The target was a ribosomal-protein-alanine N-acetyltransferase from Eubacteriales, possibly a single domain of it: MRVYKDKKLTKVVCNNCGKNIKVNNSTIEEGVFFADYKWGYFSKKDGREDTFDLCEKCYDEITEKFLYKINTKNYTELL

The starting binder was an antibody Fv: VH: DVQLQESGPSLVKPSQTLSLTCSVTGDSGTSFPLSWIRKFPGNRLEYMGYVYYEDDIYYNPSLKSRISITRDTSKNQYYLDLNSVTTEDTATYYCANTPRGYWGQGTLVTVSA VL: DIVLTQSPATLSVTPGNSVSLSCRASQSVAILLHWYQQKSHESPRLLIKAATERVSGIPSRFSGSGSGTDFTLSINSVETEDFGMYFCQQTFDDDQTFGGGTKLEIK

Folding the sequences together gives this model.
């Protein structure tokens, strides 16, 4: 869940557990999964946009319950 | 469903440390911050703090010098330590997951000589 | 600290009538305000979360409204089991606070 004041991000809260995600000077300073999805023509929810936030712990616990594992690519830079 | 239960002494002497345990049973589906709240005589509620992970901890500034909230993940237990108690710390103590409305039954702790 | 001021302190009502309980925040808490009921010798019971969302299992006669600084808990057709204390709580800050409570009693 995101709260704005004068178009500046002031608060981010995990929709699943209520944890406050660290925000400093409108910058998110903690890992968070932000979902922003517009349902399309073939959906029963056509024209609906849903947004929510998950802290990393809630993301991991929710996705661990998926029947099939999420696809993961690890980008290792050689610097 | 999740069940929370506070345990510990009902009587503590002034200047001692109040130590309480919160035992968590059942399946919440996900992890959650565990909070401690106390209710004073006269129906005033005070939020004491929470722990989510070992490094995700909040303490009420009025208690910050005296309070410690910890967890034991292997036992699914959470602990409240309040140092240097006075008679003003007499209250009913609750552990809770406040966002989901899970509260223990509360335990009355009396601080008396 | 964000101060939550609840009014009235005591509300006397005849069962079957409707009531509104007020909670005012000293600064905006957006929608992060929650309502509890506490009866004698019981733990607080969460009624409404995030200003308006009734918790599963809470009777439909309870409803919440408001955002920012002004919030209302409404009880339509009060039942005898509804008497007790009502508290608001904000979670906008980690320094969470509760209101002083409204006592709902039989007239």
């Amino acid at each position: 869940m995101r709260v704005y004041k004068d178009k500046k991000l002031t608060k981010v809260v995990c929709n699943n557990c209520g944890k406050n995600i660290k925000v400093n000077n409108s910058t998110i300073e903690e890992g968070v999964f932000f979902a922003d999805y517009k349902w399309g023509y073939f959906s029963k929810k056509d024209g609906r946009e849903d947004t929510f936030d998950l802290c990393e712990k809630c993301y991991d616990e929710i996705t661990e319950k998926f029947l099939y594992k999420i696809n993961t690519k690890n980008y290792t830079e050689l610097l | 469903d999740v069940q929370l239960q506070e345990s510990g002494p009902s009587l503590v002497k002034p200047s001692q440390t109040l130590s309480l345990t919160c035992s968590v049973t059942g399946d919440s589906g996900t992890s959650f911050p565990l909070s401690w709240i106390r209710k004073f005589p006269g129906n005033r509620l005070e939020y004491m703090g929470y722990v989510y992970y070992e490094d995700d901890i909040y303490y009420n500034p009025s208690l910050k010098s005296r309070i410690s909230i910890t967890r034991d993940t292997s036992k699914n237990q959470y602990y409240l330590d309040l140092n240097s108690v006075t008679t003003e710390d007499t209250a009913t103590y609750y552990c809770a997951n406040t966002p989901r409305g899970y509260w223990g039954q509360g335990t009355l702790v009396t601080v008396s000589a | 600290d964000i101060v939550l001021t609840q009014s009235p302190a005591t509300l006397s009502v005849t069962p079957g009538n409707s009531v509104s309980l007020s909670c005012r925040a000293s600064q905006s808490v957006a929608i992060l305000l929650h309502w509890y009921q506490q009866k004698s010798h019981e733990s607080p019971r969460l009624l409404i979360k995030a200003a308006t969302e009734r918790v599963s299992g809470i009777p439909s006669r309870f409803s919440g409204s408001g955002s920012g600084t002004d919030f209302t808990l409404s009880i339509n057709s009060v039942e005898t089991e509804d008497f007790g204390m009502y508290f608001c709580q904000q979670t906008f800050d980690d320094d969470q606070t509760f209101g002083g409570g409204t006592k709902l009693e039989i007239k």

All structures and binding outcomes were computed rather than measured. Numbering is sequential along each chain; binder residues are marked heavy or light, and unmarked ones belong to the target.

Initially, the heavy chain faced the target's loop residues Asn16, Cys17 and Lys19 and a helix bearing Lys57 and Glu61. The light chain met the strand residues Met1, Val3 and Lys11, along with Asn20 in the loop.

Step 1 put isoleucine in place of heavy Pro33, phenylalanine in place of heavy Tyr52 and asparagine in place of light Ile31. The proline had touched Cys17, the tyrosine Cys17, Lys19, Cys55 and Lys57, and the isoleucine Met1. Together the mutations improved the predicted grip and were kept. Heavy Ile33 and Tyr50 now met Lys19, heavy Phe52 retained all but the Cys55 contact, and light Asn31 only grazed Met1. Nonpolar packing along the hydrocarbon stem of Lys19 may have helped.

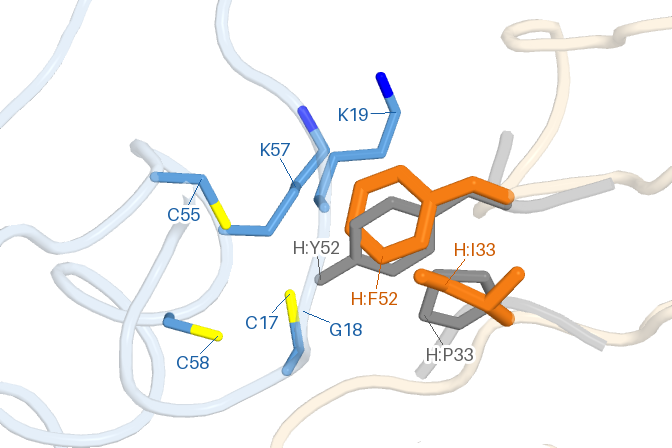
Heavy Phe52 and Ile33 near Cys17, Lys19 and Lys57, with old side chains gray, new ones orange and target residues blue. The close-ups each come from a single predicted structure, whose polar contacts are dashed; a bond that most other predictions lack is treated as absent in the text.

Step 2 introduced aspartate in place of heavy Tyr53, which lay against Lys57, and tryptophan in place of light Phe92, which touched Lys11 and bonded to it through the backbone. The pair was predicted to strengthen binding and was carried forward. Heavy Asp53 formed a salt bridge with Lys57, heavy Phe52 gained a backbone hydrogen bond there, and light Trp92 reached Val3 while holding Lys11. Charge pairing and the broader ring could both have contributed.

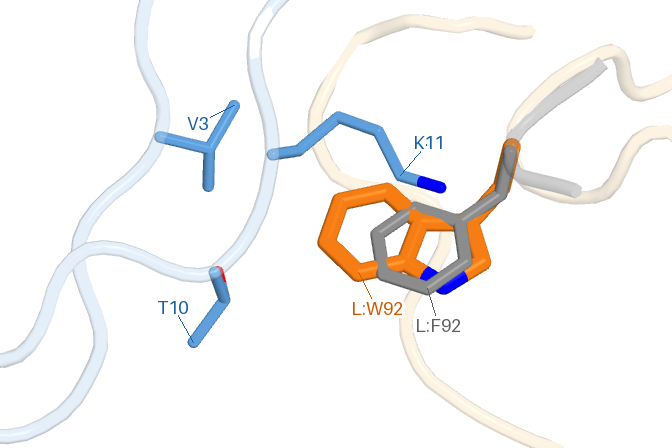
Tryptophan in place of light Phe92, near Val3, Thr10 and Lys11.

Step 3 exchanged neighbors: aspartate in place of heavy Phe52, which spanned Cys17, Lys19 and Lys57, and phenylalanine in place of heavy Asp53, the partner of Lys57. The swap appeared to impair modelled binding and was dropped. Heavy Asp52 paired with Lys19 and heavy Phe53 covered Cys17, Cys55 and Lys57, but the Lys57 salt bridge vanished and heavy Glu54 approached the like-charged Glu30. The placement of ring and charge seemed to matter.

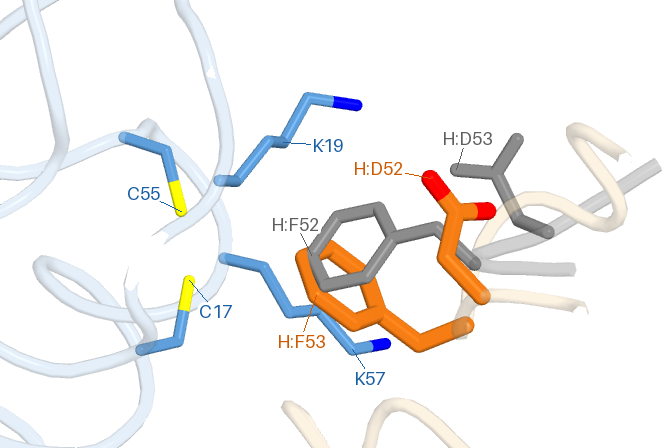
Heavy Asp52 and Phe53 near Cys17, Lys19, Cys55 and Lys57.

Step 4 tested phenylalanine in place of light Leu32, which rested on Met1, and asparagine in place of light Asp93, which skimmed Lys11 and Asn20. Predicted binding was far looser than for the best design so far. The ring reached Met1, Val3, Lys11 and Val13, while light Asn93 had no stable contact and light Ala30 left Val3. Crowding, or the loss of an acid near Lys11, may have outweighed the added packing.

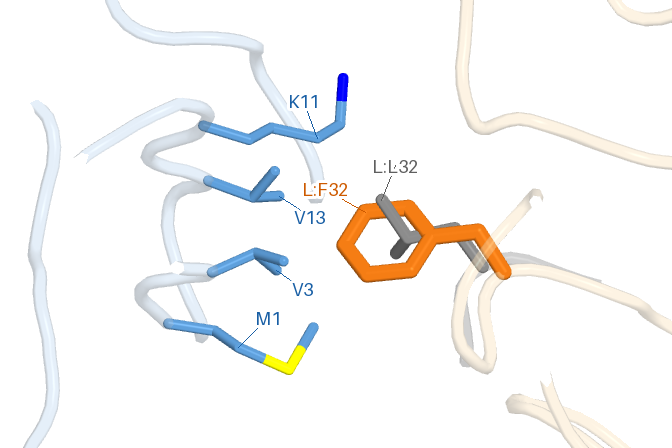
Phenylalanine in place of light Leu32, near Met1, Val3, Lys11 and Val13.

Step 5 placed threonine at heavy Phe52, removing the ring from Cys17, Lys19 and Lys57, and isoleucine at light Leu32, beside Met1. These changes greatly loosened the predicted grip. Light Ile32 still met Met1, but heavy Thr52 made no lasting contact and heavy Thr30 lost a hydrogen bond to Glu61. Threonine was probably too small to link the loop and helix.

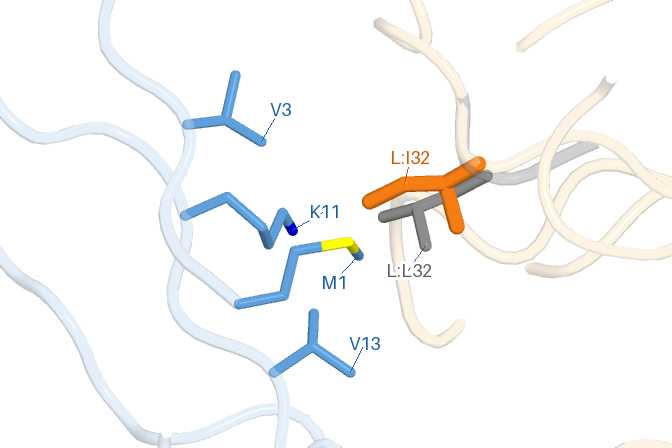
Isoleucine in place of light Leu32, near Met1, Val3, Lys11 and Val13.

Step 6 used lysine in place of heavy Ser31, which hydrogen-bonded to Glu61 and the Cys58 backbone, and asparagine in place of light Trp92, which covered Val3 and Lys11. Binding was predicted to weaken sharply. Heavy Lys31 lay against Lys57 and Cys58 without the serine's bonds, and light Asn92 kept only the backbone bond to Lys11. Lost polar and nonpolar contacts probably both counted.

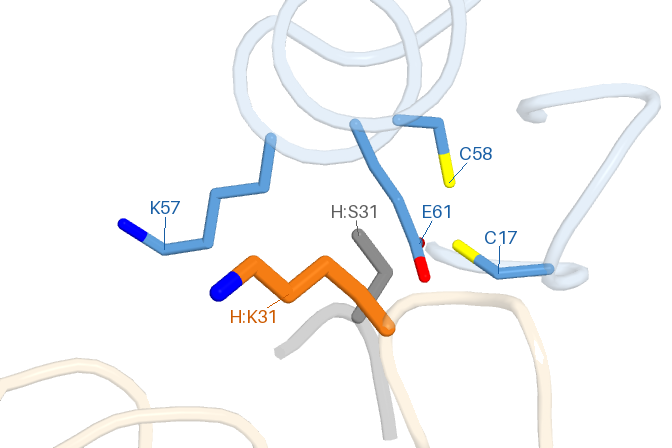
Lysine in place of heavy Ser31, near Lys57, Cys58 and Glu61.

Step 7 combined arginine in place of heavy Ser31, leucine in place of heavy Asp53 and phenylalanine in place of light Trp92. The old residues had engaged Cys58 and Glu61, Lys57, and Val3 and Lys11, respectively. The combination appeared to impair modelled binding severely. Heavy Arg31 and Asp55 formed salt bridges with Glu64 and Lys57, respectively, but these apparently could not replace the serine's bonds, the heavy Asp53 salt bridge and the ring's reach to Val3.

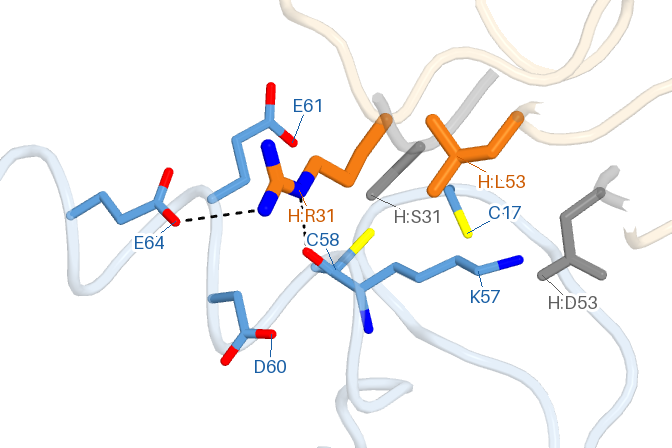
Heavy Arg31 and Leu53 near Lys57, Cys58, Glu61 and Glu64.

Step 8 put leucine in place of heavy Ile33, which touched Lys19, and isoleucine in place of light Asp94, which hydrogen-bonded to Asn20. The variant was predicted to bind more loosely than the best design so far. Heavy Leu33 met Gly18 and Lys19, but light Ile94 made no steady contact and heavy Phe52 lost its backbone bond to Lys57. The missing hydrogen bonds were a plausible cause.

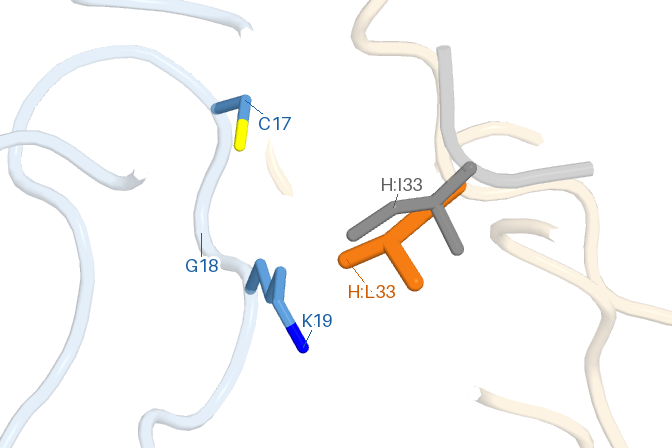
Leucine in place of heavy Ile33, near Cys17, Gly18 and Lys19.

Step 9 introduced glutamine in place of heavy Arg100, which bonded to the side chain and backbone of Asn16, leucine in place of light Thr91, which brushed Asn20, and phenylalanine in place of light Asp94, bonded to Asn20. Together they loosened the predicted grip. Heavy Gln100 kept only the backbone bond, light Leu91 remained marginal, and light Phe94 merely leaned on Asn20. Packing seemed a poor substitute for hydrogen bonding to these amides.

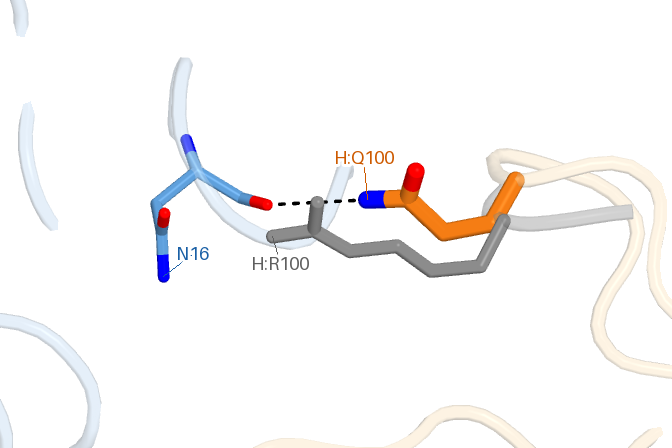
Glutamine in place of heavy Arg100, near Asn16.

Step 10 tested serine in place of heavy Thr30 and lysine in place of heavy Ser31, both previously bonded to Glu61, with histidine in place of heavy Asp53, paired with Lys57. Binding was predicted to weaken. Heavy Ser30 scarcely reached Glu61, heavy Lys31 kept a backbone bond but formed no salt bridge, and heavy His53 touched Lys57 without charge pairing. Thinner polar contact with the helix was the likely reason.

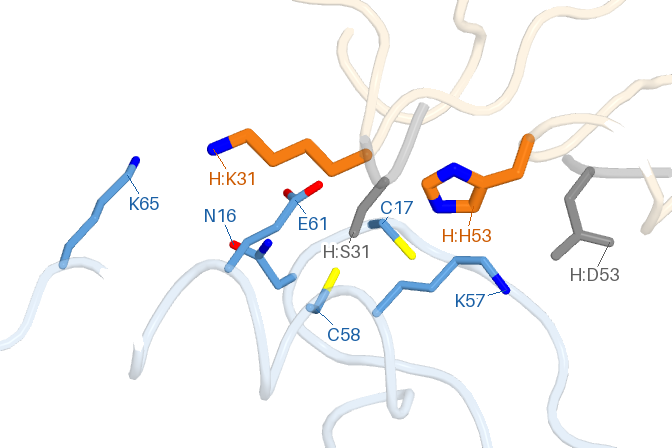
Heavy Lys31 and His53 near Lys57, Cys58 and Glu61.

Step 11 used leucine in place of heavy Ser31, bonded to Cys58 and Glu61, and asparagine in place of heavy Ile33, which lay along Lys19. The pair appeared to impair modelled binding. Neither new residue kept a stable contact, suggesting that a nonpolar group suited the serine's site as poorly as a polar one suited the isoleucine's.

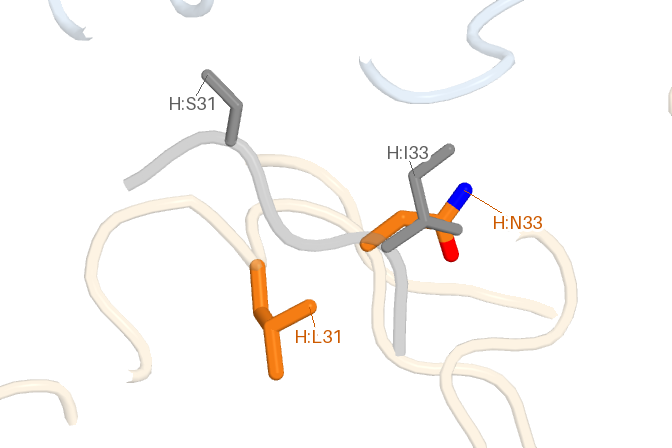
Heavy Leu31 and Asn33, with the old binder laid onto the new pose and no target residue close enough to draw.

Step 12 revisited those contacts, with glutamine in place of heavy Ser31 and histidine in place of heavy Ile33. Predicted binding was looser than for the best design so far. Heavy Gln31 touched Lys57, Cys58 and Glu61 without hydrogen bonding, heavy His33 met Cys17 and Lys19, and heavy Phe52 lost its backbone bond. Polarity alone apparently could not reproduce the short serine's geometry.

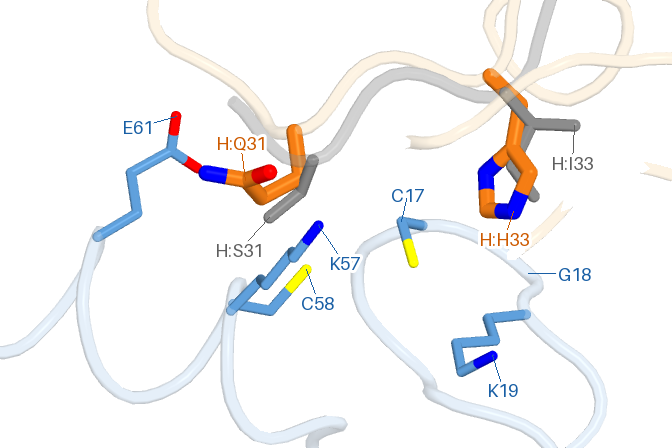
Heavy Gln31 and His33 near Cys17, Lys19, Lys57, Cys58 and Glu61.

Step 13 put tyrosine in place of heavy Ser31, at Cys58 and Glu61, isoleucine in place of light Leu32, at Met1, and glutamine in place of light Asp93, on the fringe of Lys11 and Asn20. These mutations greatly loosened the predicted grip. The light-chain contacts changed little, whereas heavy Tyr31 touched only Lys57 and heavy Phe52 again lost its backbone bond. The ring may have been too bulky beside the helix.

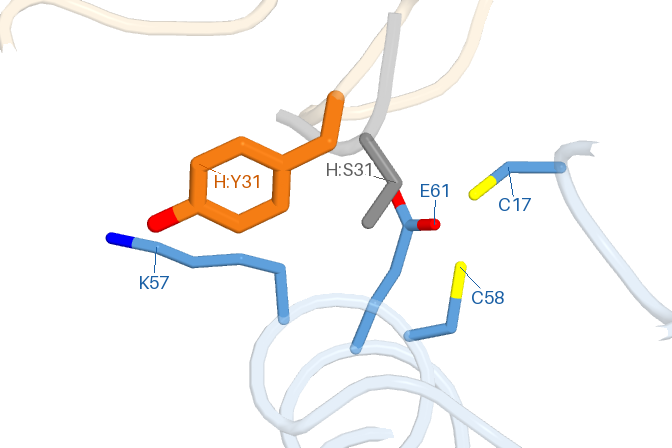
Tyrosine in place of heavy Ser31, near Lys57, Cys58 and Glu61.

Step 14 combined phenylalanine in place of heavy Ile33, glutamate in place of heavy Asp53 and glutamine in place of light Asp94, whose partners had been Lys19, Lys57 and Asn20, respectively. Binding was predicted to weaken sharply. Heavy Phe33 met Cys17 and Lys19, and heavy Glu53 preserved the salt bridge. However, light Gln94 left Asn20, and heavy Thr30 and Phe52 each lost a hydrogen bond to the helix. The larger side chains may have disturbed the fit.

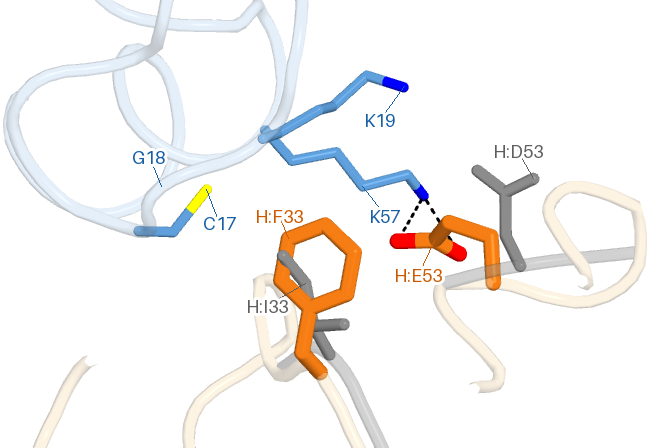
Heavy Phe33 and Glu53 near Cys17, Lys19 and Lys57.

Step 15 introduced histidine in place of heavy Pro99, which grazed Cys17, with serine in place of light Thr52 and tyrosine in place of light Gln96, both without steady contacts. The set appeared to improve modelled binding and was retained. Heavy His99 lay against Gly18 and hydrogen-bonded to its backbone, light Tyr96 skimmed Gly18 and Asn20, and light Ser52 stayed clear. Light Thr91 gained a backbone bond to Asn20, although heavy Arg100 lost its bond to the Asn16 side chain. Glycine leaves its backbone accessible, so closer engagement of this loop plausibly helped.

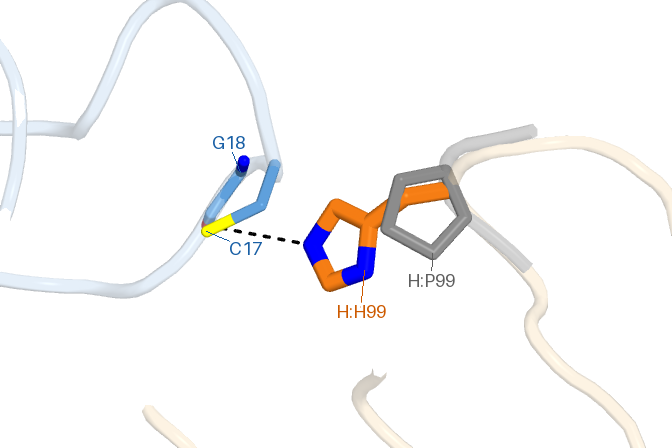
Histidine in place of heavy Pro99, near Cys17 and Gly18.

Step 16 tested tryptophan in place of heavy Thr30, backbone-bonded to Glu61, tyrosine in place of light Trp92, which engaged Val3, Lys11 and Asn20, and glutamine in place of light Asp93, marginal to Lys11 and Asn20. Predicted binding was looser than for the best design so far. Heavy Trp30 touched Asn16, Glu61 and Ile62 but lost the bond, light Tyr92 held only Lys11, and light Gln93 only brushed Asn20. The added bulk apparently did not offset these losses.

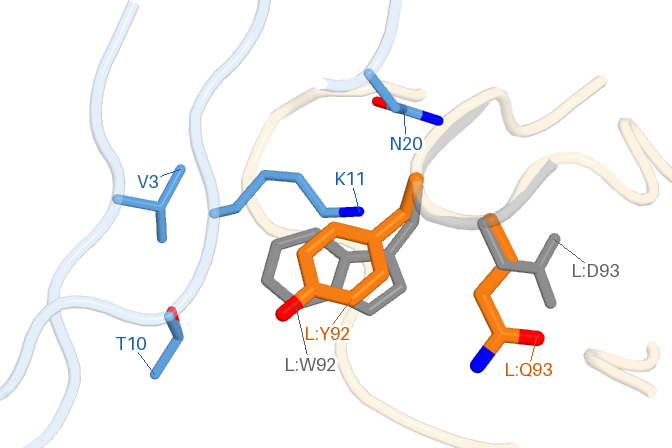
Light Tyr92 and Gln93 near Val3, Lys11 and Asn20.

The best design overall came from step 15 and carried the mutations of steps 1, 2 and 15. It was predicted to bind far better than the start, with a confidently modelled interface: VH: DVQLQESGPSLVKPSQTLSLTCSVTGDSGTSFILSWIRKFPGNRLEYMGYVFDEDDIYYNPSLKSRISITRDTSKNQYYLDLNSVTTEDTATYYCANTHRGYWGQGTLVTVSA VL: DIVLTQSPATLSVTPGNSVSLSCRASQSVANLLHWYQQKSHESPRLLIKAASERVSGIPSRFSGSGSGTDFTLSINSVETEDFGMYFCQQTWDDDYTFGGGTKLEIK

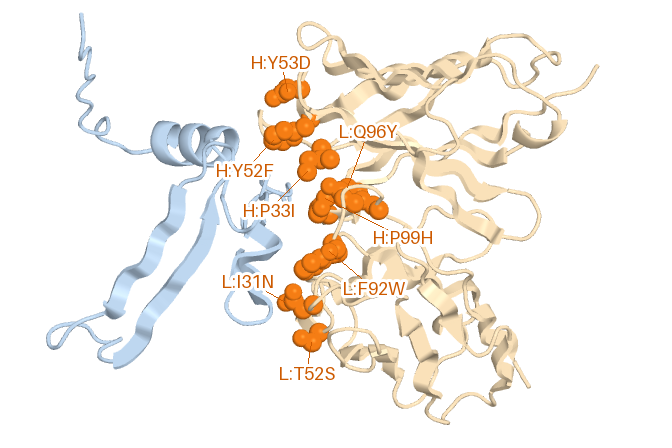
The final complex, with the target pale blue, the binder pale orange and side chains differing from the start as orange spheres.

Because mutations were always tested in groups, individual preferences remained inferences. At the target's helix, the predictions favored small hydroxyl residues at heavy 30 and 31 facing Glu61, and aspartate at heavy 53 against Lys57. Around Cys17 and Lys19, they favored isoleucine at heavy 33 and phenylalanine at heavy 52, with heavy Asp56 pairing with the lysine. The loop suited hydrogen-bonding partners: heavy Arg100 for Asn16, heavy His99 for Gly18 and light Asp94 for Asn20. The strands suited leucine at light 32 against Met1 and tryptophan at light 92 across Val3 and Lys11. The predictions disfavored larger residues at heavy 31, removal of the ring at heavy 52, smaller residues at light 92, and replacement of the aspartates at heavy 53, light 93 and light 94.